Student: The target is endoribonuclease YoeB, a bacterial protein, and the starting binder is a nanobody; both are numbered sequentially along the chains shown.
Target sequence: MPKVLLSARAFNDFMYWAHNDRKILDKINALLNDIERNGVMNGIGKPERLKHEEGYSRRINDEHRMIYKMKGDVIAVKSCKGHYEDK
Starting binder sequence: QVQLQESGGGLVQAGGSLRLSCAASGSTSRIASMGWYRQAPGKEREFVATIISSGKIYYADSVKGRFTISRDNAKNTVYLQMNSLKPEDTAVYYCAVAVAEEEDENEFLLYWGQGTQVTVSS

Folding the sequences together gives this model.
């Protein structure tokens, strides 16, 4: 199991999915495991580097993305609901 | 830091009951949620139930009406009462606990237990 740090926004997104669509939450957990196995730029969810800030994205589905960065071996999740606008 | 101790797994016949426990120890004053996930062989880990610090409870549709999550705040222990067990409930059950960071209360570290096996035979 990867070490995971959730921002306040990411924690609320997690609870939103637990309440409203648990299959999305299961996908998020699959992405976290995949990042641990394959790193930040390989694997499922169309890995991308953010253009204008430190971090990466993985697609959850057509509507939602997981935005994160690495703090050592800890996956620091910024958000996991909605479409991130990379300025 | 938080340590998790799971217990209560085992072998049970279909229609039977089990009660899982997960006790959190260490730096437990900032626990934001306690819950359960499960993983059957060859499948992805799936959500089962969680209870957050406000007392709000969430269940997966597949366990609603059969499973009950509860928490003893004084002992920092979460329980999962599993009734009317079915063979498809067979999985390793993992305790999951989110803890707010001491230095930044806007960040939460997610802890997982080692898992406890639940096997439901026909």
């Amino acid at each position: 199991m990867p070490k995971v740090l959730l921002s306040a926004r990411a924690f609320n997104d997690f609870m939103y999915w637990a309440h409203n669509d648990r299959k999305i939450l299961d996908k998020i957990n699959a992405l976290l495991n995949d990042i641990e196995r394959n790193g930040v730029m390989n694997g499922i969810g169309k890995p991308e580097r953010l253009k204008h800030e430190e971090g990466y994205s993985r697609r959850i589905n057509d509507e939602h993305r997981m935005i994160y960065k690495m703090k050592g071996d800890v996956i620091a999740v910024k958000s996991c609901k909605g479409h991130y606008e990379d300025k | 830091q938080v340590q998790l101790q799971e217990s209560g797994g085992g072998l049970v016949q279909a229609g039977g009951s089990l009660r899982l426990s997960c006790a959190a120890s260490g730096s437990t004053s900032r626990i934001a949620s306690m819950g359960w996930y499960r993983q059957a062989p060859g499948k992805e880990r799936e959500f089962v139930a969680t209870i957050i610090s406000s007392g709000k409870i969430y269940y997966a549709d597949s366990v609603k009406g059969r499973f009950t999550i509860s928490r003893d705040n004084a002992k920092n222990t979460v329980y999962l009462q599993m009734n009317s067990l079915k063979p498809e409930d067979t999985a390793v059950y993992y305790c999951a606990v989110a803890v707010a960071e001491e230095e930044d209360e806007n960040e939460f570290l997610l802890y997982w237990g080692q898992g406890t096996q639940v096997t439901v035979s026909s």
Both the structures and the verdicts on binding are computed, from predicted complexes and how their interfaces score, and nothing here is measured. The first trial is I to L at position 52. I52 sits in CDR2 and lies against the target's M15. What does the mutation do?

Tutor: It is predicted to be harmless, with no real change in either direction, so the starting design stays the parent. L52 still rests on M15. Leucine and isoleucine are equally greasy and equal in size, which probably explains why M15 accepts either.

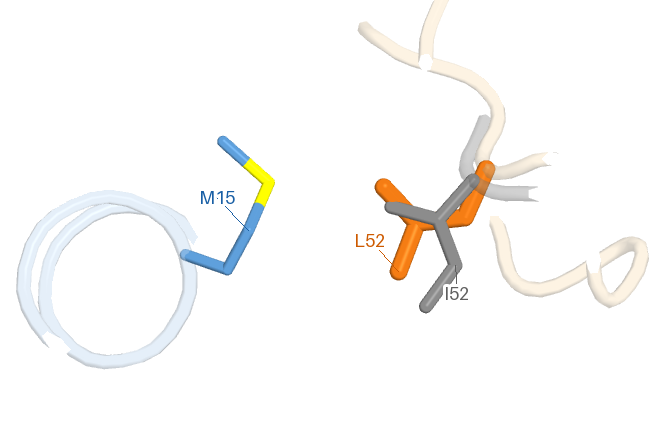
The mutation I to L at position 52, with the old side chain in gray, the new one in orange and the target's M15 in blue. Throughout, dashed lines are the polar contacts of just the one model drawn; only those that persist from model to model count as bonds in the text.

Student: Next is F to I at position 108, in CDR3. In the parent, F108 pairs backbone to backbone with the target's L6, and its ring covers L6, S7, A8 and F11. How does isoleucine do there?

Tutor: Isoleucine is inferior by the score, so F108 stays. The model gives no trustworthy placement for I108, so its new contacts can't be read. A likely reason is the lost aromatic ring: isoleucine is greasy too, but it is smaller and lacks a flat face to set against F11.

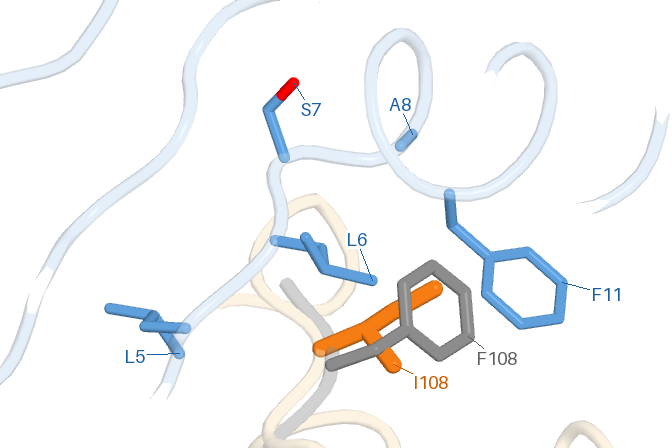
The mutation F to I at position 108, drawn with target residues L5, L6, S7, A8 and F11.

Student: The next trial makes two mutations together: F to L at position 108 and L to V at position 109. F108 has the contacts you just heard, and its neighbor L109 packs against the target's L5. What happens?

Tutor: Predicted binding is weaker with the pair, and the parent is unchanged. Neither new side chain is placed reliably. Both replacements are greasy but smaller, so lost bulk is a fair guess. The trial can't say which of the two does the harm.

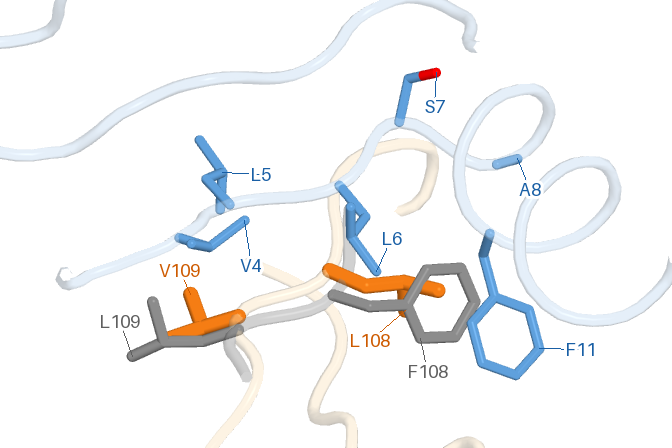
The mutations F to L at position 108 and L to V at position 109, with target residues V4, L5, L6, S7, A8 and F11.

Student: Now F to Q at position 108, alone. The old residue is the same phenylalanine, over L6, S7, A8 and F11. Does a polar side chain work?

Tutor: Computed binding goes down, and F108 is kept. Again the prediction is too uncertain to show where the new side chain goes. Glutamine brings a polar amide to a largely greasy patch and has no ring, so it probably gives up much of what phenylalanine offers.

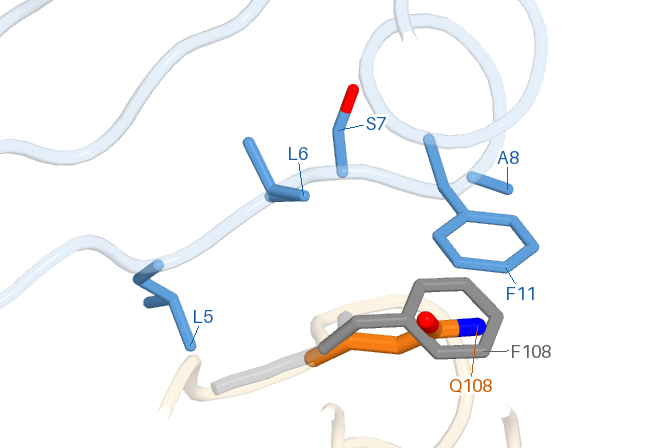
The mutation F to Q at position 108, with target residues L5, L6, S7, A8 and F11.

Student: The next trial is N to Q at position 106, also in CDR3. N106 holds the target's A8 through a hydrogen bond between the two backbones. What does one extra carbon in the side chain do?

Tutor: By the score, next to nothing: the mutation looks harmless, and the parent keeps N106. Q106 retains the backbone bond to A8 and also packs against that residue. Glutamine carries the same amide group as asparagine, which may be why the swap is tolerated.

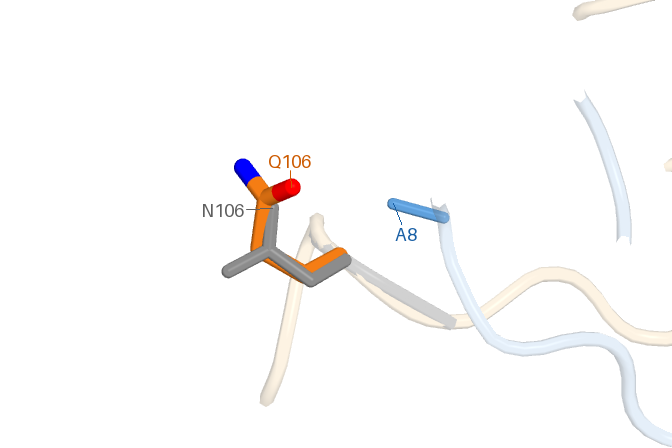
The mutation N to Q at position 106, with the target's A8.

Student: Then L to I at position 109, this time without a change at 108. L109 sits on the target's L5. Is this as mild as swapping the same two residue types at position 52?

Tutor: No, this one is predicted to be harmful, and L109 remains in the parent. I109 has no dependable position in the model. Since size and greasiness are matched, the difference in shape is the likeliest culprit: isoleucine branches closer to the backbone than leucine does.

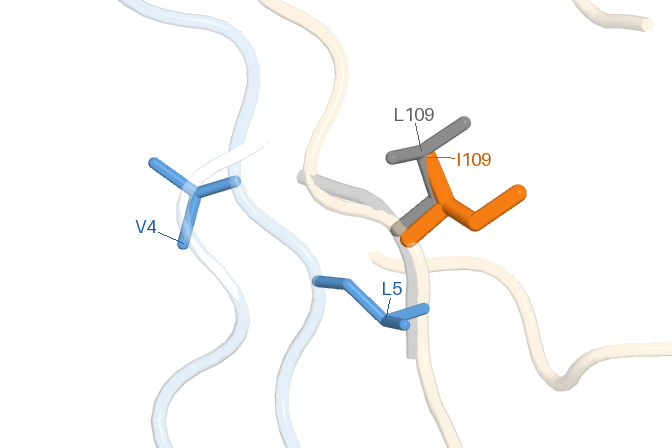
The mutation L to I at position 109, with target residues V4 and L5.

Student: Next is L to A at position 110, near the end of CDR3. L110 pairs backbone to backbone with the target's V4 and also packs on it. What if most of the side chain goes?

Tutor: The alanine version is inferior to the parent by the score, so L110 stays. The contacts of A110 can't be read with confidence. Alanine is much smaller, so it probably covers V4 less well.

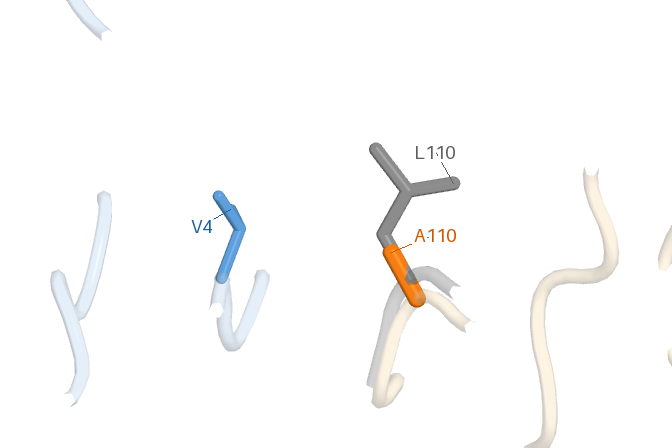
The mutation L to A at position 110, with the target's V4.

Student: The same position again, now L to R at position 110. The old leucine still has its backbone pairing and its packing on V4. What does a long, charged side chain do?

Tutor: Predicted binding is stronger, and R110 goes into the parent. The backbone pairing with V4 survives, and the side chain now packs on V4, L6 and F14, with a hydrogen bond to N29 as well. Arginine is long enough to cover greasy neighbors and polar enough to bond at its far end, which likely accounts for the gain.

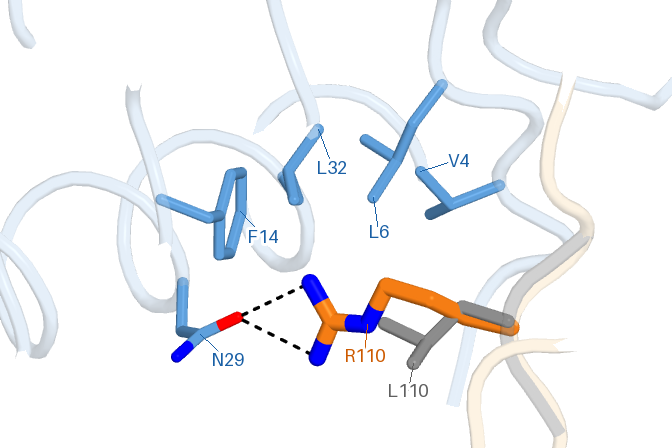
The mutation L to R at position 110, with target residues V4, L6, F14, N29 and L32.

Student: With R110 in the parent, the next trial is N to T at position 106. N106 still has its backbone bond to A8. Does threonine keep things steady, as glutamine did?

Tutor: Threonine does worse: computed binding falls, and N106 is retained. Yet the backbone bond to A8 is still there, so the listed contacts don't explain the drop. One guess that fits both trials is that the side-chain amide matters, since glutamine has it and threonine doesn't.

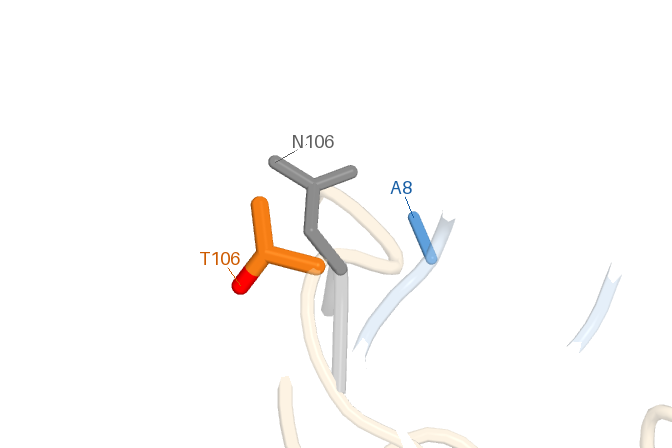
The mutation N to T at position 106, with the target's A8.

Student: Now E to Y at position 107, in CDR3. In the starting design E107 packs on L5 and forms a salt bridge with the target's K71; in the current parent only the L5 contact is listed. What does tyrosine do?

Tutor: It is predicted to be strongly harmful, one of the large drops, and the parent keeps E107. Where Y107 would sit is unclear. The mutation removes a negative charge close to a lysine and adds a bulky ring; either could be to blame, and this trial can't separate them.

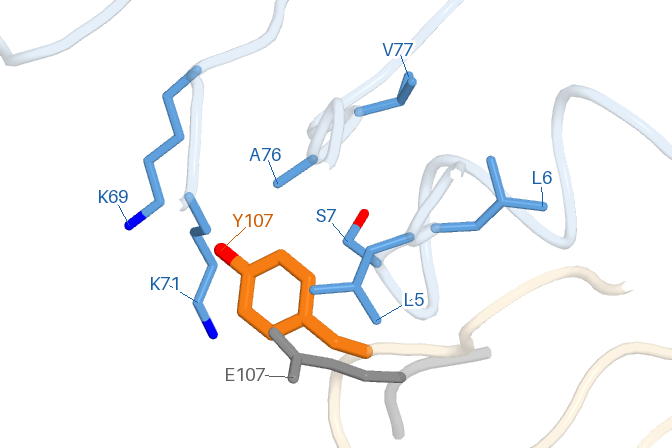
The mutation E to Y at position 107, with target residues L5, L6, S7, K69, K71, A76 and V77.

Student: Back to position 108, with F to N. In this parent F108 keeps its backbone pairing with L6 and packs on A8 and F11. How does asparagine fare?

Tutor: Far below the parent by the score, so phenylalanine stays once more. The new side chain has no reliable pose. Asparagine is small and polar, with no ring to offer F11, which fits the pattern: isoleucine and glutamine also lose here, as does leucine when paired with V109.

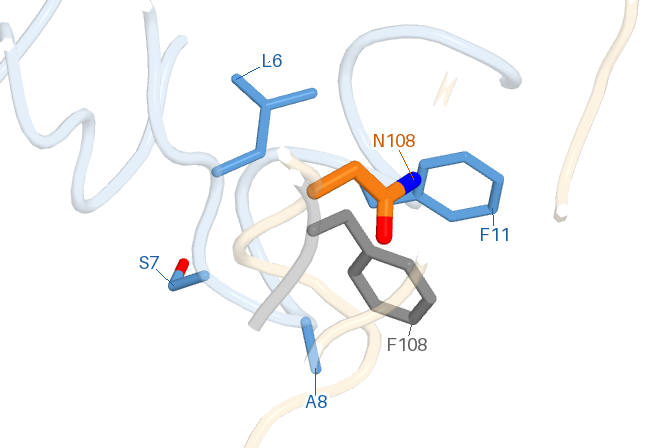
The mutation F to N at position 108, laid onto the earlier design's pose, with target residues L6, S7, A8 and F11.

Student: Next is L to G at position 109. L109 still packs on L5. What if there is no side chain at all?

Tutor: Predicted binding is much weaker, and L109 is kept. The model is unsure of the loop here, so no new contacts can be named. Glycine has nothing to put against L5 and makes the backbone more flexible, and either could plausibly hurt.

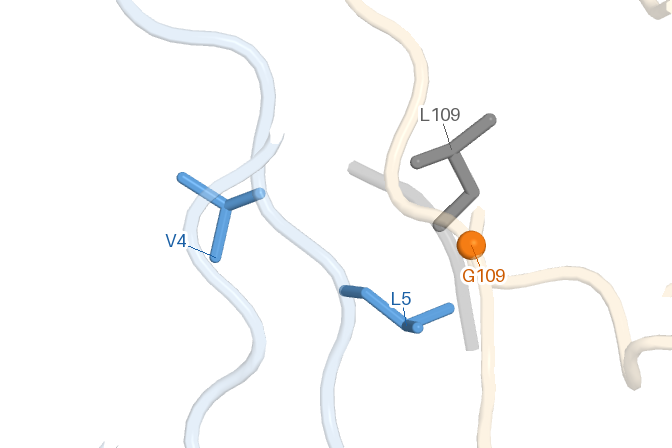
The mutation L to G at position 109, with target residues V4 and L5.

Student: Then A to H at position 98, at the start of CDR3. A98 touches the target's F11. What does a larger, ring-bearing residue do?

Tutor: This mutation is superior by the score, and H98 joins R110 in the parent. H98 packs on L6, F11 and F14, where alanine reached only F11. Histidine's aromatic ring is bigger than alanine's methyl group and suits phenylalanine neighbors, a likely source of the gain.

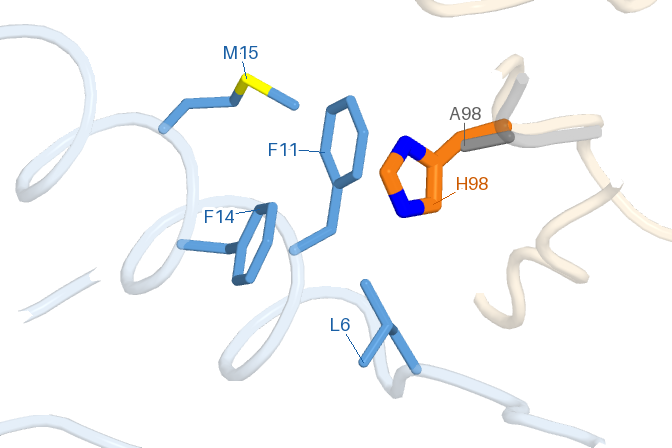
The mutation A to H at position 98, with target residues L6, F11, F14 and M15.

Student: By that logic, consider S to Y at position 33, in CDR1. S33 also packs on F11. Does another aromatic ring bring the same result?

Tutor: Far from it: computed binding goes down by a wide margin, and S33 stays. That is surprising, because Y33 packs on F11, F14 and M15. Elsewhere, the binder's E44 gains a salt bridge with the target's R37, Y58 a hydrogen bond to H19, and Y59 a backbone hydrogen bond to R22. The contacts don't explain the loss. Perhaps the bulky ring forces a costly adjustment, but that is only a guess.

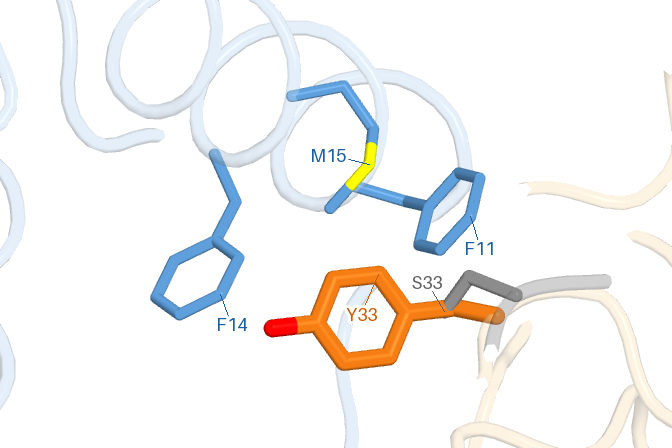
The mutation S to Y at position 33, with target residues F11, F14 and M15.

Student: Now E to V at position 101, in CDR3. E101 packs on the target's L5. What happens when its charge is removed?

Tutor: The mutation is predicted to be helpful, and V101 enters the parent beside R110 and H98. Oddly, V101 makes only slight contact with L5, less than glutamate did, so added packing isn't the reason. Removing a charge from beside a greasy residue may help, though the contacts don't prove it.

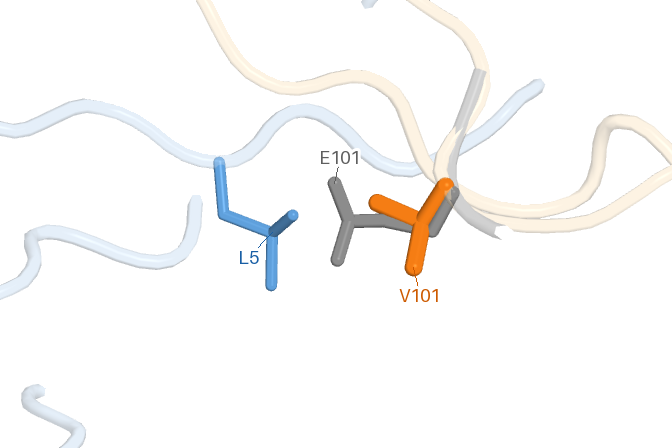
The mutation E to V at position 101, with the target's L5.

Student: The next trial joins two CDR2 mutations: T to I at position 50 and I to L at position 52. T50 only grazes M15 and A18, while I52 packs on M15. What does the pair do?

Tutor: Together they are superior to the parent, and both are carried forward. I50 now packs properly on M15, L52 does too, and S33 loses its contact with F11. Greasier cover over M15 is the likely benefit. I to L at position 52 made no real difference alone in the starting design, which hints that I50 matters more, but that was a different parent and T50I was never tried alone.

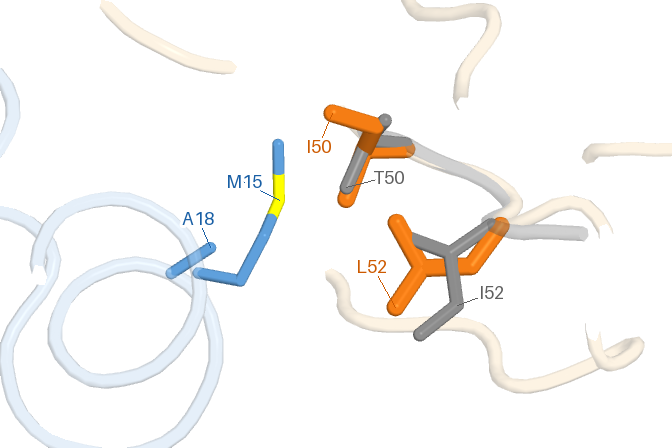
The mutations T to I at position 50 and I to L at position 52, with target residues M15 and A18.

Student: Where does that leave the design?

Tutor: That was the last trial, so its product is the overall best. It carries I50, L52, H98, V101 and R110, and its predicted binding is far stronger than the starting design's.
Final binder sequence: QVQLQESGGGLVQAGGSLRLSCAASGSTSRIASMGWYRQAPGKEREFVAIILSSGKIYYADSVKGRFTISRDNAKNTVYLQMNSLKPEDTAVYYCAVHVAVEEDENEFLRYWGQGTQVTVSS

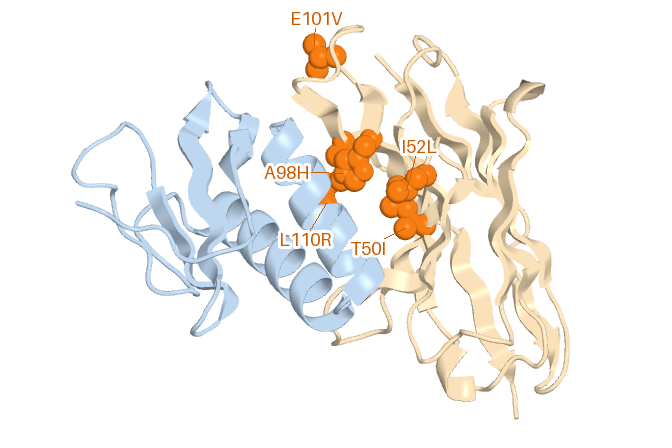
The whole final complex, with the target in pale blue, the binder in pale orange, and the side chains that differ from the start as orange spheres.

Student: So what does this target want from a binder?

Tutor: The predictions favor a largely greasy CDR3 laid along the target's V4, L5 and L6 and against the helix residues F11 and F14. Position 108 wants phenylalanine: every substitute tried there loses, though leucine was tested only alongside V109. Position 109 wants leucine itself, since even isoleucine is predicted to hurt. At 110, a long side chain that can pack on V4 and bond to N29 is favored, and alanine is too small.

Student: And around those?

Tutor: At 98, an aromatic histidine beside F11 and F14 scores better than alanine. At 106, the predictions favor an amide side chain, asparagine or glutamine, over threonine. Keep E107 rather than tyrosine, and prefer valine to glutamate at 101, though the reason there is uncertain. In CDR2, greasy residues at 50 and 52 suit M15, with the credit unresolved between them.

Student: What should I avoid?

Tutor: Polar or shrunken side chains at 108, a missing side chain at 109, and a bulky tyrosine at 33. That last case also carries a wider lesson: more contacts in a model don't guarantee stronger predicted binding. Whether any of these designs really binds YoeB remains unknown.